Nanobody mutations at the surface of a sigma factor region 4 protein

The surface that this nanobody (VHH) covers is largely helical and mixes charged side chains with nonpolar ones. It belongs to an RNA polymerase sigma factor 70 region 4 type 2 domain-containing protein from a Bacillota bacterium, and the sequence used may be a single domain of that protein. Every structure and outcome here reflects how a prediction sees the interface, and none comes from a laboratory.

Target sequence: MKVLKHIKKYVEGELFNYPIYKEALLQIKENTFLQQSANNLVPATKDKVPHPFLDRSTIRMEASISAIEDVLSILPEKYRRLIELRYFRSYKVGQVVDELDICVRNFFNYRDEAISFFAVRFGLI

Starting nanobody: QVQLVESGGGLVQAEGSLRLSCLVSGDDFDNAIMGWYRQAPGKQREFVARILVNGLIRYADSVRGRFTISKDNSKKTLYLQMGSLQPEDTAVYYCRLLGRGDYWGQGTQVTVSS

Backbone model:
């Protein structure tokens, strides 16, 4: 069954963001650690207390990473390599098909099949 | 299983240079964030430099302009070229690979004498 276009776009966005999310979480953890080590100062006003919603983006990034890694662990190698080249390393389609020694038609077929695994894991279908 | 083996550490005089290497075996070297961290005596481990999967490079402010991170995908080796070394750079230097898993090497000692 073909995945709806807007679901494909959402999944592709998350896949392109995967390496960015991983670095962002590293930076957040490193900054939080330094902040806790440097001092224990309490903000002078209520507004200086860390806002609970500042952690929502971290939770969302962690959930996306976890879901993507779960799918990567069960994908057949041909799909996994396609995802890694296209989305994590930002290869253009032409570069991916040359690297994998496949045709453009097979690239899109394999891509759509792989996206369905992510769509299921994300709860979108 | 991924293994990381650092080499190239040692004793060097201030203003000297060293090149650290990190040989990676196992997991896909090309699909990971790779980097260098260091821990000086009595201090917490700190970030030094990293290369993102898409090739972007980050440096800590304390080493920018003096250190250069690079990698050779054919040799599965990450490098740190350290120049203009100062006694404050004395530390154990660790290689890190963050891919599907998070892996650290055992570290290599760098000692910068006055």
């Amino acid at each position: 069954m073909k995945v709806l276009k807007h679901i494909k776009k959402y999944v592709e966005g998350e896949l392109f963001n995967y390496p960015i999310y991983k670095e962002a979480l590293l930076q957040i953890k490193e900054n939080t650690f330094l902040q806790q080590s440097a001092n224990n100062l309490v903000p002078a006003t209520k507004d200086k207390v860390p806002h609970p919603f500042l952690d929502r983006s971290t939770i969302r990034m962690e959930a996306s990473i976890s879901a993507i890694e779960d799918v990567l662990s069960i994908l057949p190698e041909k799909y996994r390599r396609l995802i890694e080249l296209r989305y994590f390393r930002s290869y253009k389609v032409g570069q991916v098909v040359d690297e994998l020694d496949i045709c453009v038609r097979n690239f899109f077929n394999y891509r759509d099949e792989a996206i369905s695994f992510f769509a299921v894991r994300f709860g979108l279908i | 299983q991924v293994q990381l083996v650092e080499s190239g550490g040692g004793l060097v005089q201030a203003e000297g240079s060293l090149r650290l290497s990190c040989l990676v075996s196992g997991d896909d070297f090309d699909n990971a964030i790779m980097g260098w961290y260091r821990q000086a005596p009595g201090k917490q481990r700190e970030f030094v430099a990293r290369i993102l999967v898409n090739g972007l490079i980050r440096y800590a402010d304390s080493v920018r302009g003096r250190f250069t991170i690079s990698k050779d995908n054919s040799k599965k080796t990450l490098y740190l070229q350290m120049g203009s070394l100062q006694p404050e750079d004395t530390a154990v230097y660790y290689c890190r690979l963050l891919g599907r898993g998070d892996y650290w090497g055992q570290g290599t000692q760098v000692t910068v004498s006055s």

Residues are numbered sequentially along each chain, not by an antibody scheme. All mutations are in the binder, whose three recognition loops are CDR1, CDR2 and CDR3. Each mutant is made from the running best and compared with it. At first that is the starting nanobody, which the prediction cannot place on the target with confidence.

1. Q: What does I33V, which shortens a branched CDR1 side chain by one carbon, do to the design?
A: The modelled interface deteriorates, and I33 stays. Neither version has a reliable position on the target, so the loss cannot be traced to a particular contact.

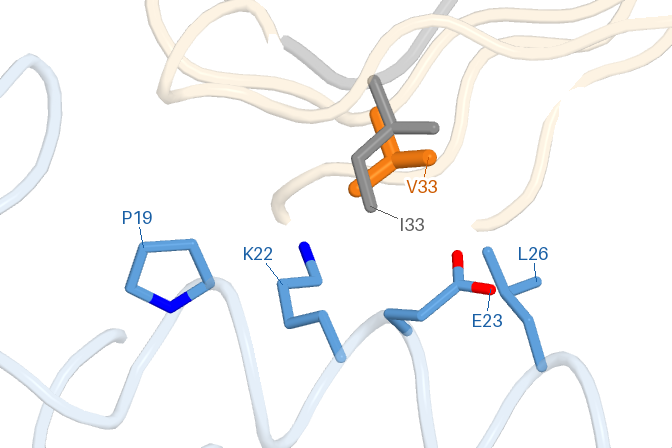
I33V is shown with the old side chain in gray, the new one in orange, and target residues P19, K22, E23 and L26 in blue. The close-ups each come from a single predicted structure, whose polar contacts are dashed; the description keeps to bonds found in a majority of the models.

2. Q: How does N54S, a smaller polar side chain in CDR2, fare?
A: It is predicted to be tolerated, with no clear gain, and is not carried forward. The binder's placement is uncertain with either the amide or the hydroxyl.

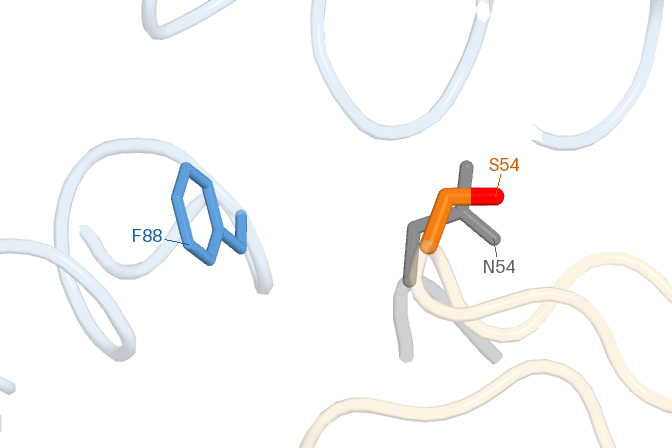
N54S is shown with target residue F88.

3. Q: G99W replaces a CDR3 glycine with the largest aromatic side chain. What follows?
A: The modelled interaction stays about the same. The mutant does take up a defined position, with W99 lying against target Y18, E84 and F88 and its backbone hydrogen bonding to target K22. These contacts do not explain why there is no overall gain. G99 is retained.

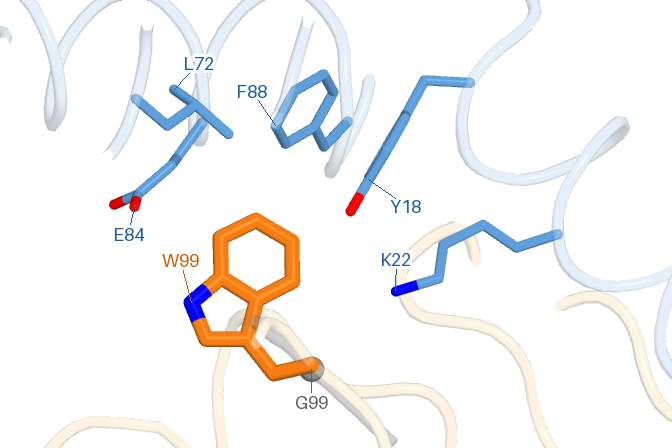
G99W is shown with target residues Y18, K22, L72, E84 and F88.

4. Q: What happens when L52F brings an aromatic ring into CDR2?
A: The modelled interaction gets weaker, so L52 remains. Phenylalanine is bulkier and more rigid than leucine, but with neither design placed reliably, poor fit is only a guess.

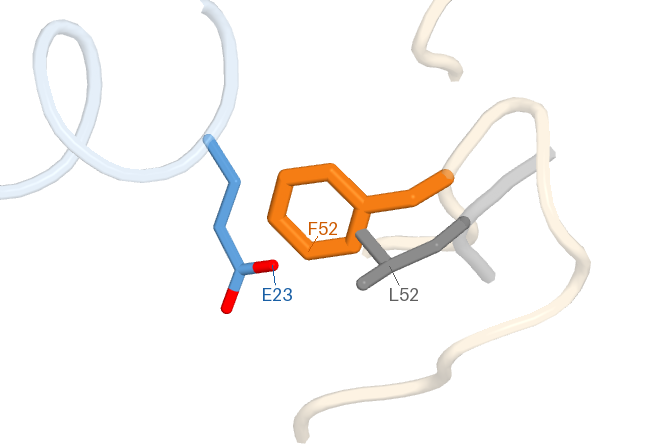
L52F is shown with target residue E23.

5. Q: N54V puts a branched, nonpolar side chain in CDR2. How does it compare?
A: This mutation is predicted to be damaging and is dropped. Since serine is tolerated here, the position may prefer a polar residue, although there are no dependable contacts to confirm it.

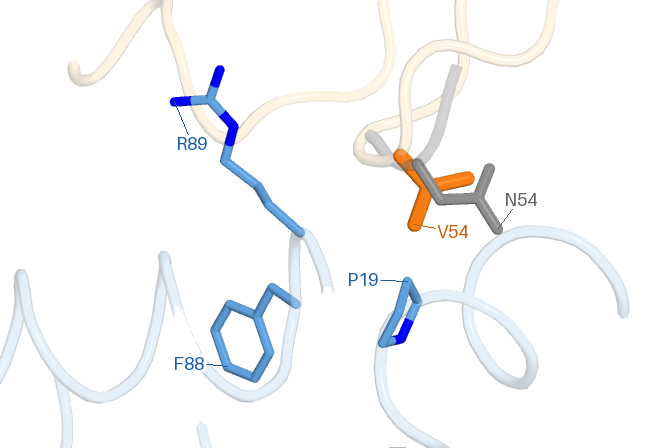
N54V is shown with target residues P19, F88 and R89.

6. Q: What is the effect of R50N, which trades a long, positive CDR2 side chain for a short, neutral one?
A: The modelled interface deteriorates, and the arginine is kept. Reach and charge are lost together, and the uncertain structures cannot show which matters.

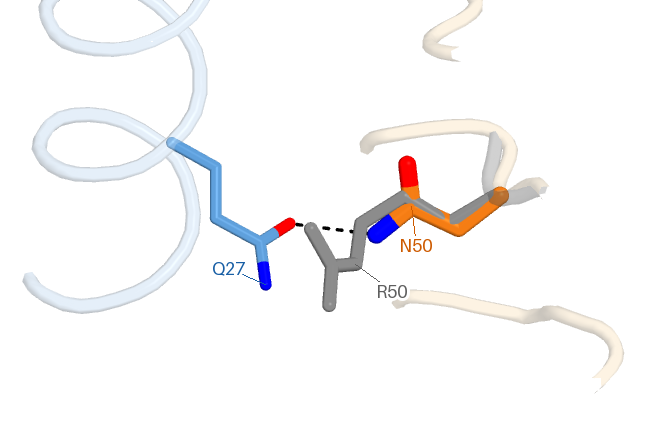
R50N is shown with target residue Q27, with the old binder laid onto the new pose.

7. Q: And what of R50L, a hydrophobic residue at the same position?
A: Leucine also weakens the modelled interaction, again without a trustworthy placement. A polar and a nonpolar replacement both fall short, which suggests that something particular to arginine is useful. R50 stays.

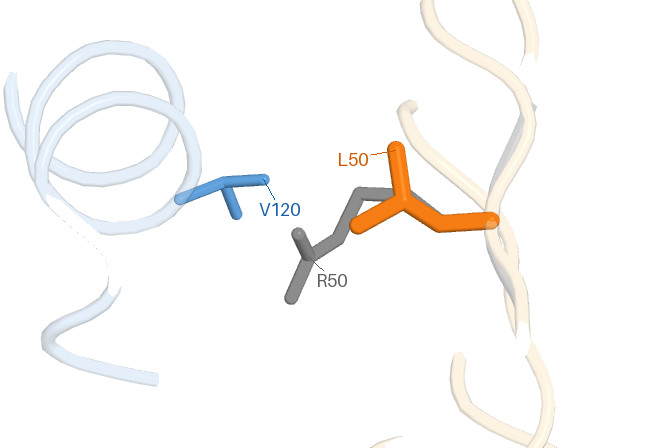
R50L is shown with target residue V120, with the old binder superimposed on the new pose.

8. Q: How does the design respond to N54Y in CDR2 together with L98D in CDR3?
A: The pair is predicted to be damaging, and neither mutation is kept. One adds a large ring and the other turns a nonpolar side chain into an acid. No reliable contacts are available, and the blame cannot be divided between them.

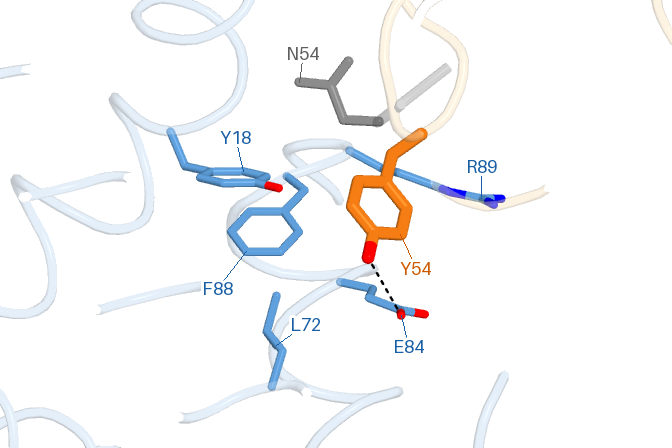
N54Y is shown with target residues Y18, L72, E84, F88 and R89, with the old binder laid onto the new pose.

9. Q: N31D adds a negative charge to CDR1 with little change of shape. What is the result?
A: The modelled interaction gets weaker, leaving the starting nanobody as the running best. The similar shapes point to charge as the cause, but the placement is too doubtful to identify a partner on the target.

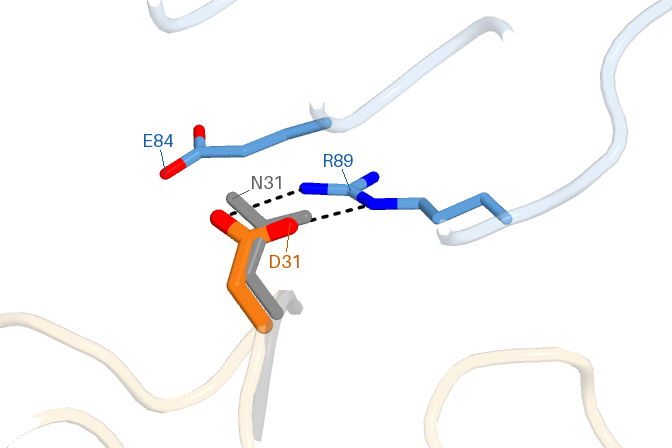
N31D is shown with target residues E84 and R89.

10. Q: What comes of combining N31R in CDR1 with R58K in CDR2?
A: The modelled interface improves greatly, and this double mutant becomes the running best. The binder now has a well-defined position. Its R31 forms salt bridges with target E69 and E84, rests against target L72 and E84, and makes a hydrogen bond involving backbone with target K22, although it also lies near the like charge of target R80. Binder K58 forms a salt bridge with target E23. Both new side chains find acidic partners, so neither can be given the credit alone.

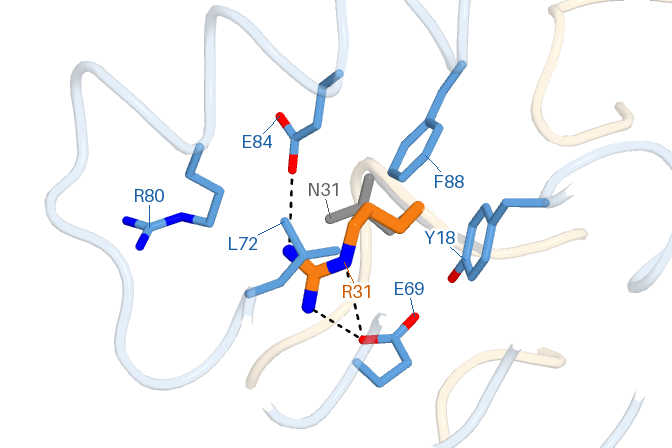
N31R is shown with target residues Y18, E69, L72, R80, E84 and F88, with the old binder superimposed on the new pose.

11. Q: R31T replaces the new CDR1 arginine with a small, neutral residue. How does the mutant fare?
A: The modelled interaction is essentially unchanged, and R31 stays. Threonine gives up the salt bridges to target E69 and E84 and simply sits against target E84 and F88. It also removes the like-charge pairing with target R80, which may offset the loss. The salt bridges at this position therefore appear dispensable in this design.

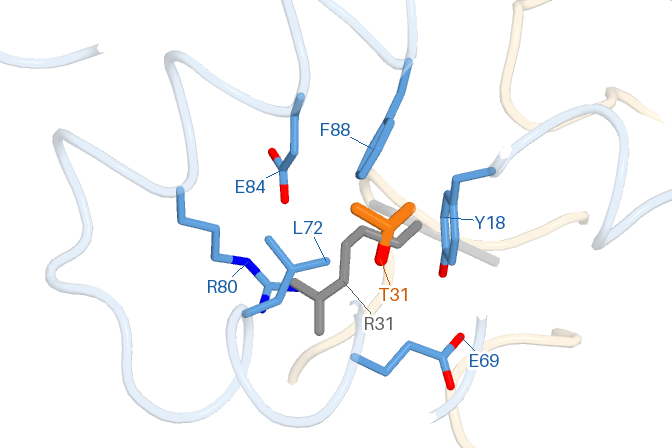
R31T is shown with target residues Y18, E69, L72, R80, E84 and F88.

12. Q: What does D30S, which removes a negative charge from CDR1, do?
A: It is predicted to be advantageous and joins the running best. Binder D30 sits close to target E84, acid beside acid, whereas S30 hydrogen bonds to that same glutamate. The likely reason for the gain is that a repulsion gives way to a compatible polar contact.

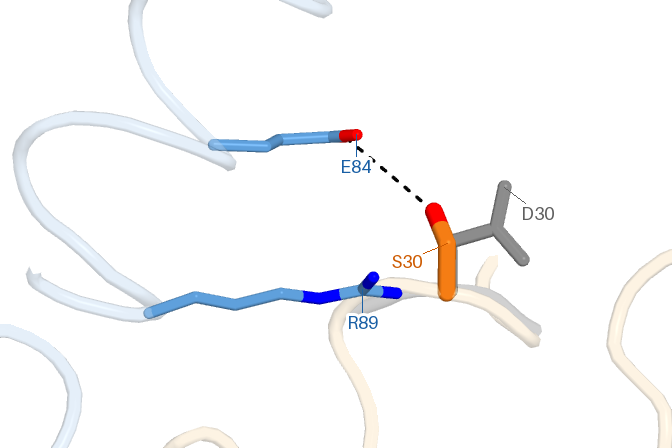
D30S is shown with target residues E84 and R89.

13. Q: How does R96T, a shorter and uncharged side chain in CDR3, affect the design?
A: The modelled interface deteriorates, so R96 is retained. The arginine lies near the positive target K29 but forms a salt bridge with target E30, while threonine only grazes target F33. Elsewhere, binder Y37 gains contact with target F33 and L34, and binder R45 gains a backbone hydrogen bond with target S37. The salt bridge seems to be worth more than these additions and the relief of repulsion combined.

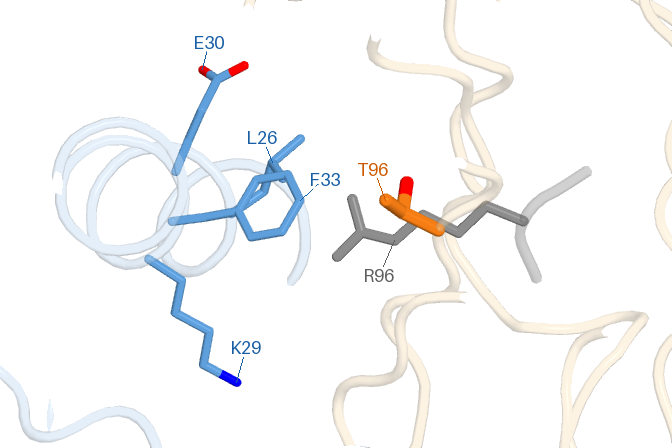
R96T is shown with target residues L26, K29, E30 and F33.

14. Q: What happens when L98P places a proline in CDR3?
A: The modelled interaction gets much weaker, and L98 stays. Both residues touch target L26, but the leucine's backbone hydrogen bond with target K22 disappears. The effect reaches CDR1, where R31 loses its hydrogen bond with target K22, its salt bridge with target E69 and its packing against target E84. Proline restricts the backbone and lacks an amide hydrogen, so it may reshape the loop and shift how the binder sits.

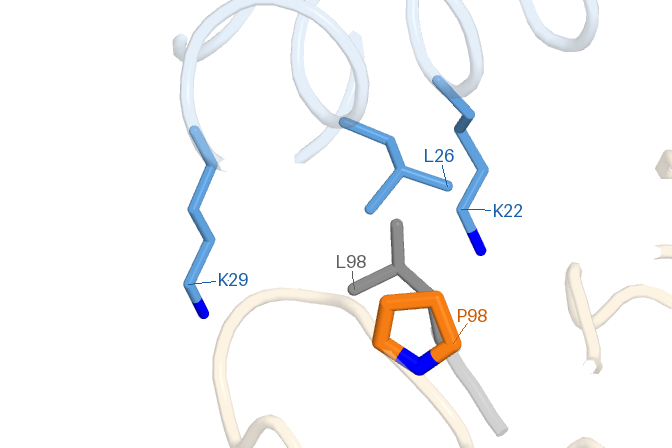
L98P is shown with target residues K22, L26 and K29.

15. Q: What is the outcome of R31T in CDR1 paired with K58L in CDR2?
A: Together they are predicted to be severely damaging, and both are discarded. Of the arginine's contacts, T31 keeps only the packing against target E84, and L58 merely brushes target E23 where lysine forms a salt bridge. Binder L98 also loses its backbone hydrogen bond with target K22. A new salt bridge from binder R50 to target E23 and a contact from binder V53 to target F88 do not compensate. The tolerance of R31T in mutant 11 casts suspicion on K58L, but that design still has D30, so the cause is not isolated.

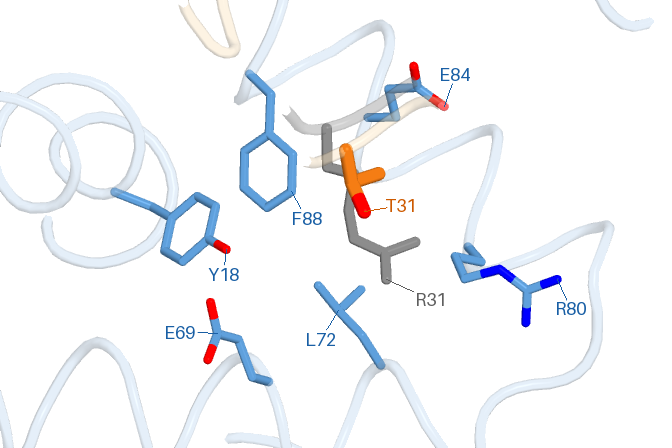
R31T from the double mutant is shown with target residues Y18, E69, L72, R80, E84 and F88.

16. Q: R31D reverses the charge at this CDR1 position. What follows?
A: The modelled interface deteriorates sharply, and the mutation is dropped. D31 lies against target E84, pairing two negative charges where arginine forms a salt bridge. The bridge to target E69 goes too, as does the backbone hydrogen bond between binder L98 and target K22. Together with the N31D result, this suggests that an acid is poorly suited to the site.

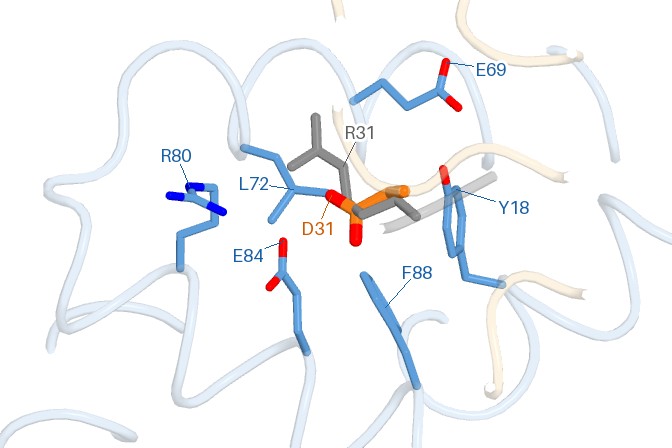
R31D is shown with target residues Y18, E69, L72, R80, E84 and F88.

17. Q: How does the running best respond to R50V, a small hydrophobic residue in CDR2?
A: The modelled interaction becomes far weaker, so R50 remains. In the running best, the arginine lies along target L26 and forms a salt bridge with target E30. With valine, the binder can no longer be placed reliably. Asparagine and leucine also fall short in the starting nanobody, consistent with a need for both length and positive charge.

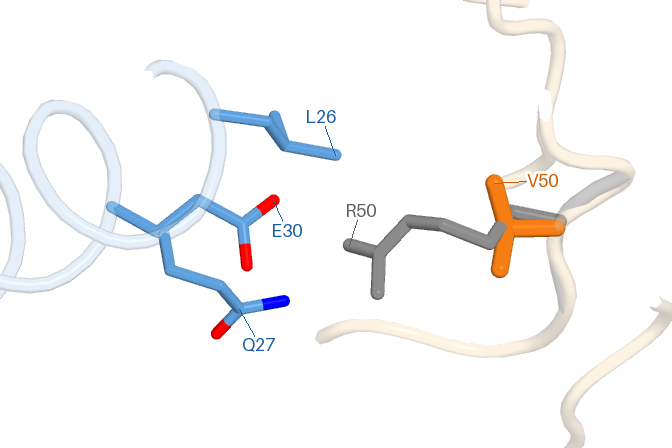
R50V is shown with target residues L26, Q27 and E30, with the mutant laid onto the earlier design's pose.

18. Q: What does R31K, an exchange of one positive CDR1 residue for another, do?
A: It is predicted to be highly damaging and is not kept. Arginine pairs with target E69 and E84 and touches target L72 and F88, but the lysine mutant has no dependable position. Positive charge alone is evidently not enough. Arginine's flat guanidinium group may fit better, but since threonine is tolerated in mutant 11, lost salt bridges do not explain the size of the drop.

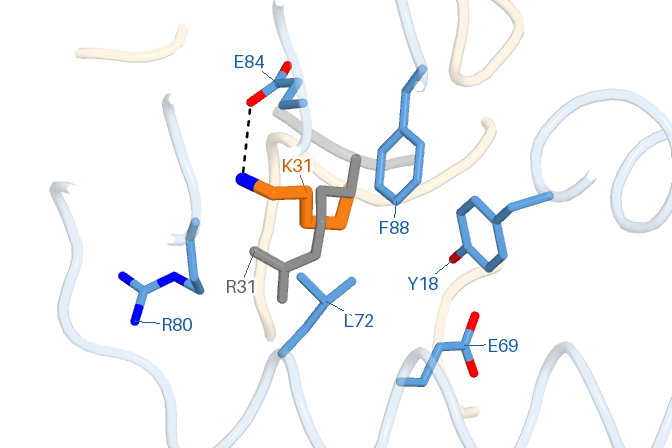
R31K is shown with target residues Y18, E69, L72, R80, E84 and F88.

19. Q: R31P puts a compact, uncharged ring at the same position. How does it compare?
A: The modelled interface improves, and this mutant becomes the running best. P31 nestles against target Y18, L72 and F88, giving up the arginine's polar bonds along with the like-charge pairing with target R80. Its neighbours adjust. Binder F29 now meets target R80, binder V53 moves from target Y18 and K22 to target F88, and binder L98 trades its hydrogen bond with target K22 for packing against it. Proline probably suits this nonpolar patch and may also steady CDR1. Across the residues tried here, fit seems to matter more than positive charge.

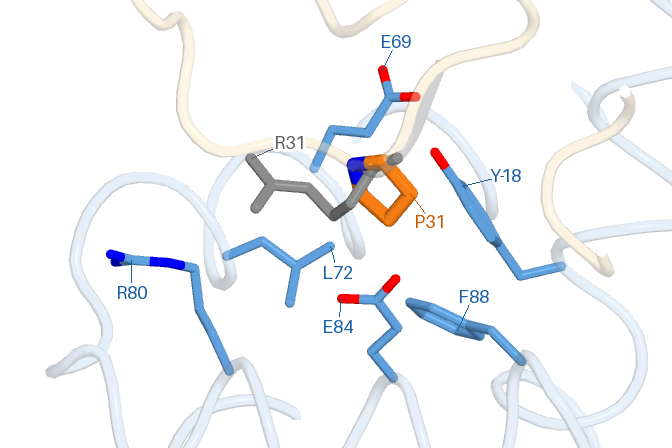
R31P is shown with target residues Y18, E69, L72, R80, E84 and F88.

The best design overall is mutant 19, which carries D30S, N31P and R58K relative to the start. Its modelled interface is greatly improved and is predicted with confidence.

Final nanobody: QVQLVESGGGLVQAEGSLRLSCLVSGDDFSPAIMGWYRQAPGKQREFVARILVNGLIKYADSVRGRFTISKDNSKKTLYLQMGSLQPEDTAVYYCRLLGRGDYWGQGTQVTVSS

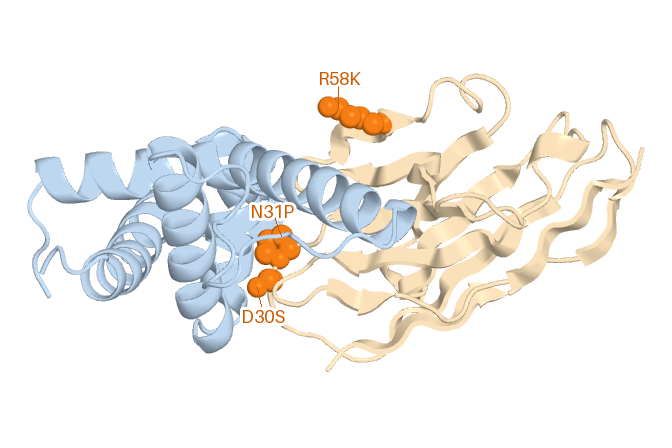
The whole final complex is shown with the target in pale blue, the binder in pale orange, and the side chains that differ from the start as orange spheres.

What does this target want from a binder? In CDR1, the predictions favor a compact proline at position 31 against target Y18, L72 and F88. Arginine serves less well there, and threonine matches arginine in the one direct comparison. At position 30 they favor a small, neutral serine, which in the final model touches target E69.

They also favor long, positive side chains facing the target's acids. Binder R50 and R96 pair with target E30, which also hydrogen bonds to the binder's framework Y37, and binder K58 pairs with target E23, although its contribution is never isolated. Nonpolar binder residues supply the packing nearby: I33 against target K22, E23 and L26, L52 against target E23, V53 against target P19 and F88, and L98 against target K22 and L26. The backbone of binder G99 hydrogen bonds to target K22. Salt bridges also join binder R100 to target D70 and binder D102 to target K29, but no mutant tests them.

The predictions argue against acids at binder positions 30 and 31 near target E84, lysine at 31, proline at 98, and shorter, neutral replacements for R50 or R96. With less structural support, they also disfavor valine at 33 or 54 and phenylalanine at 52.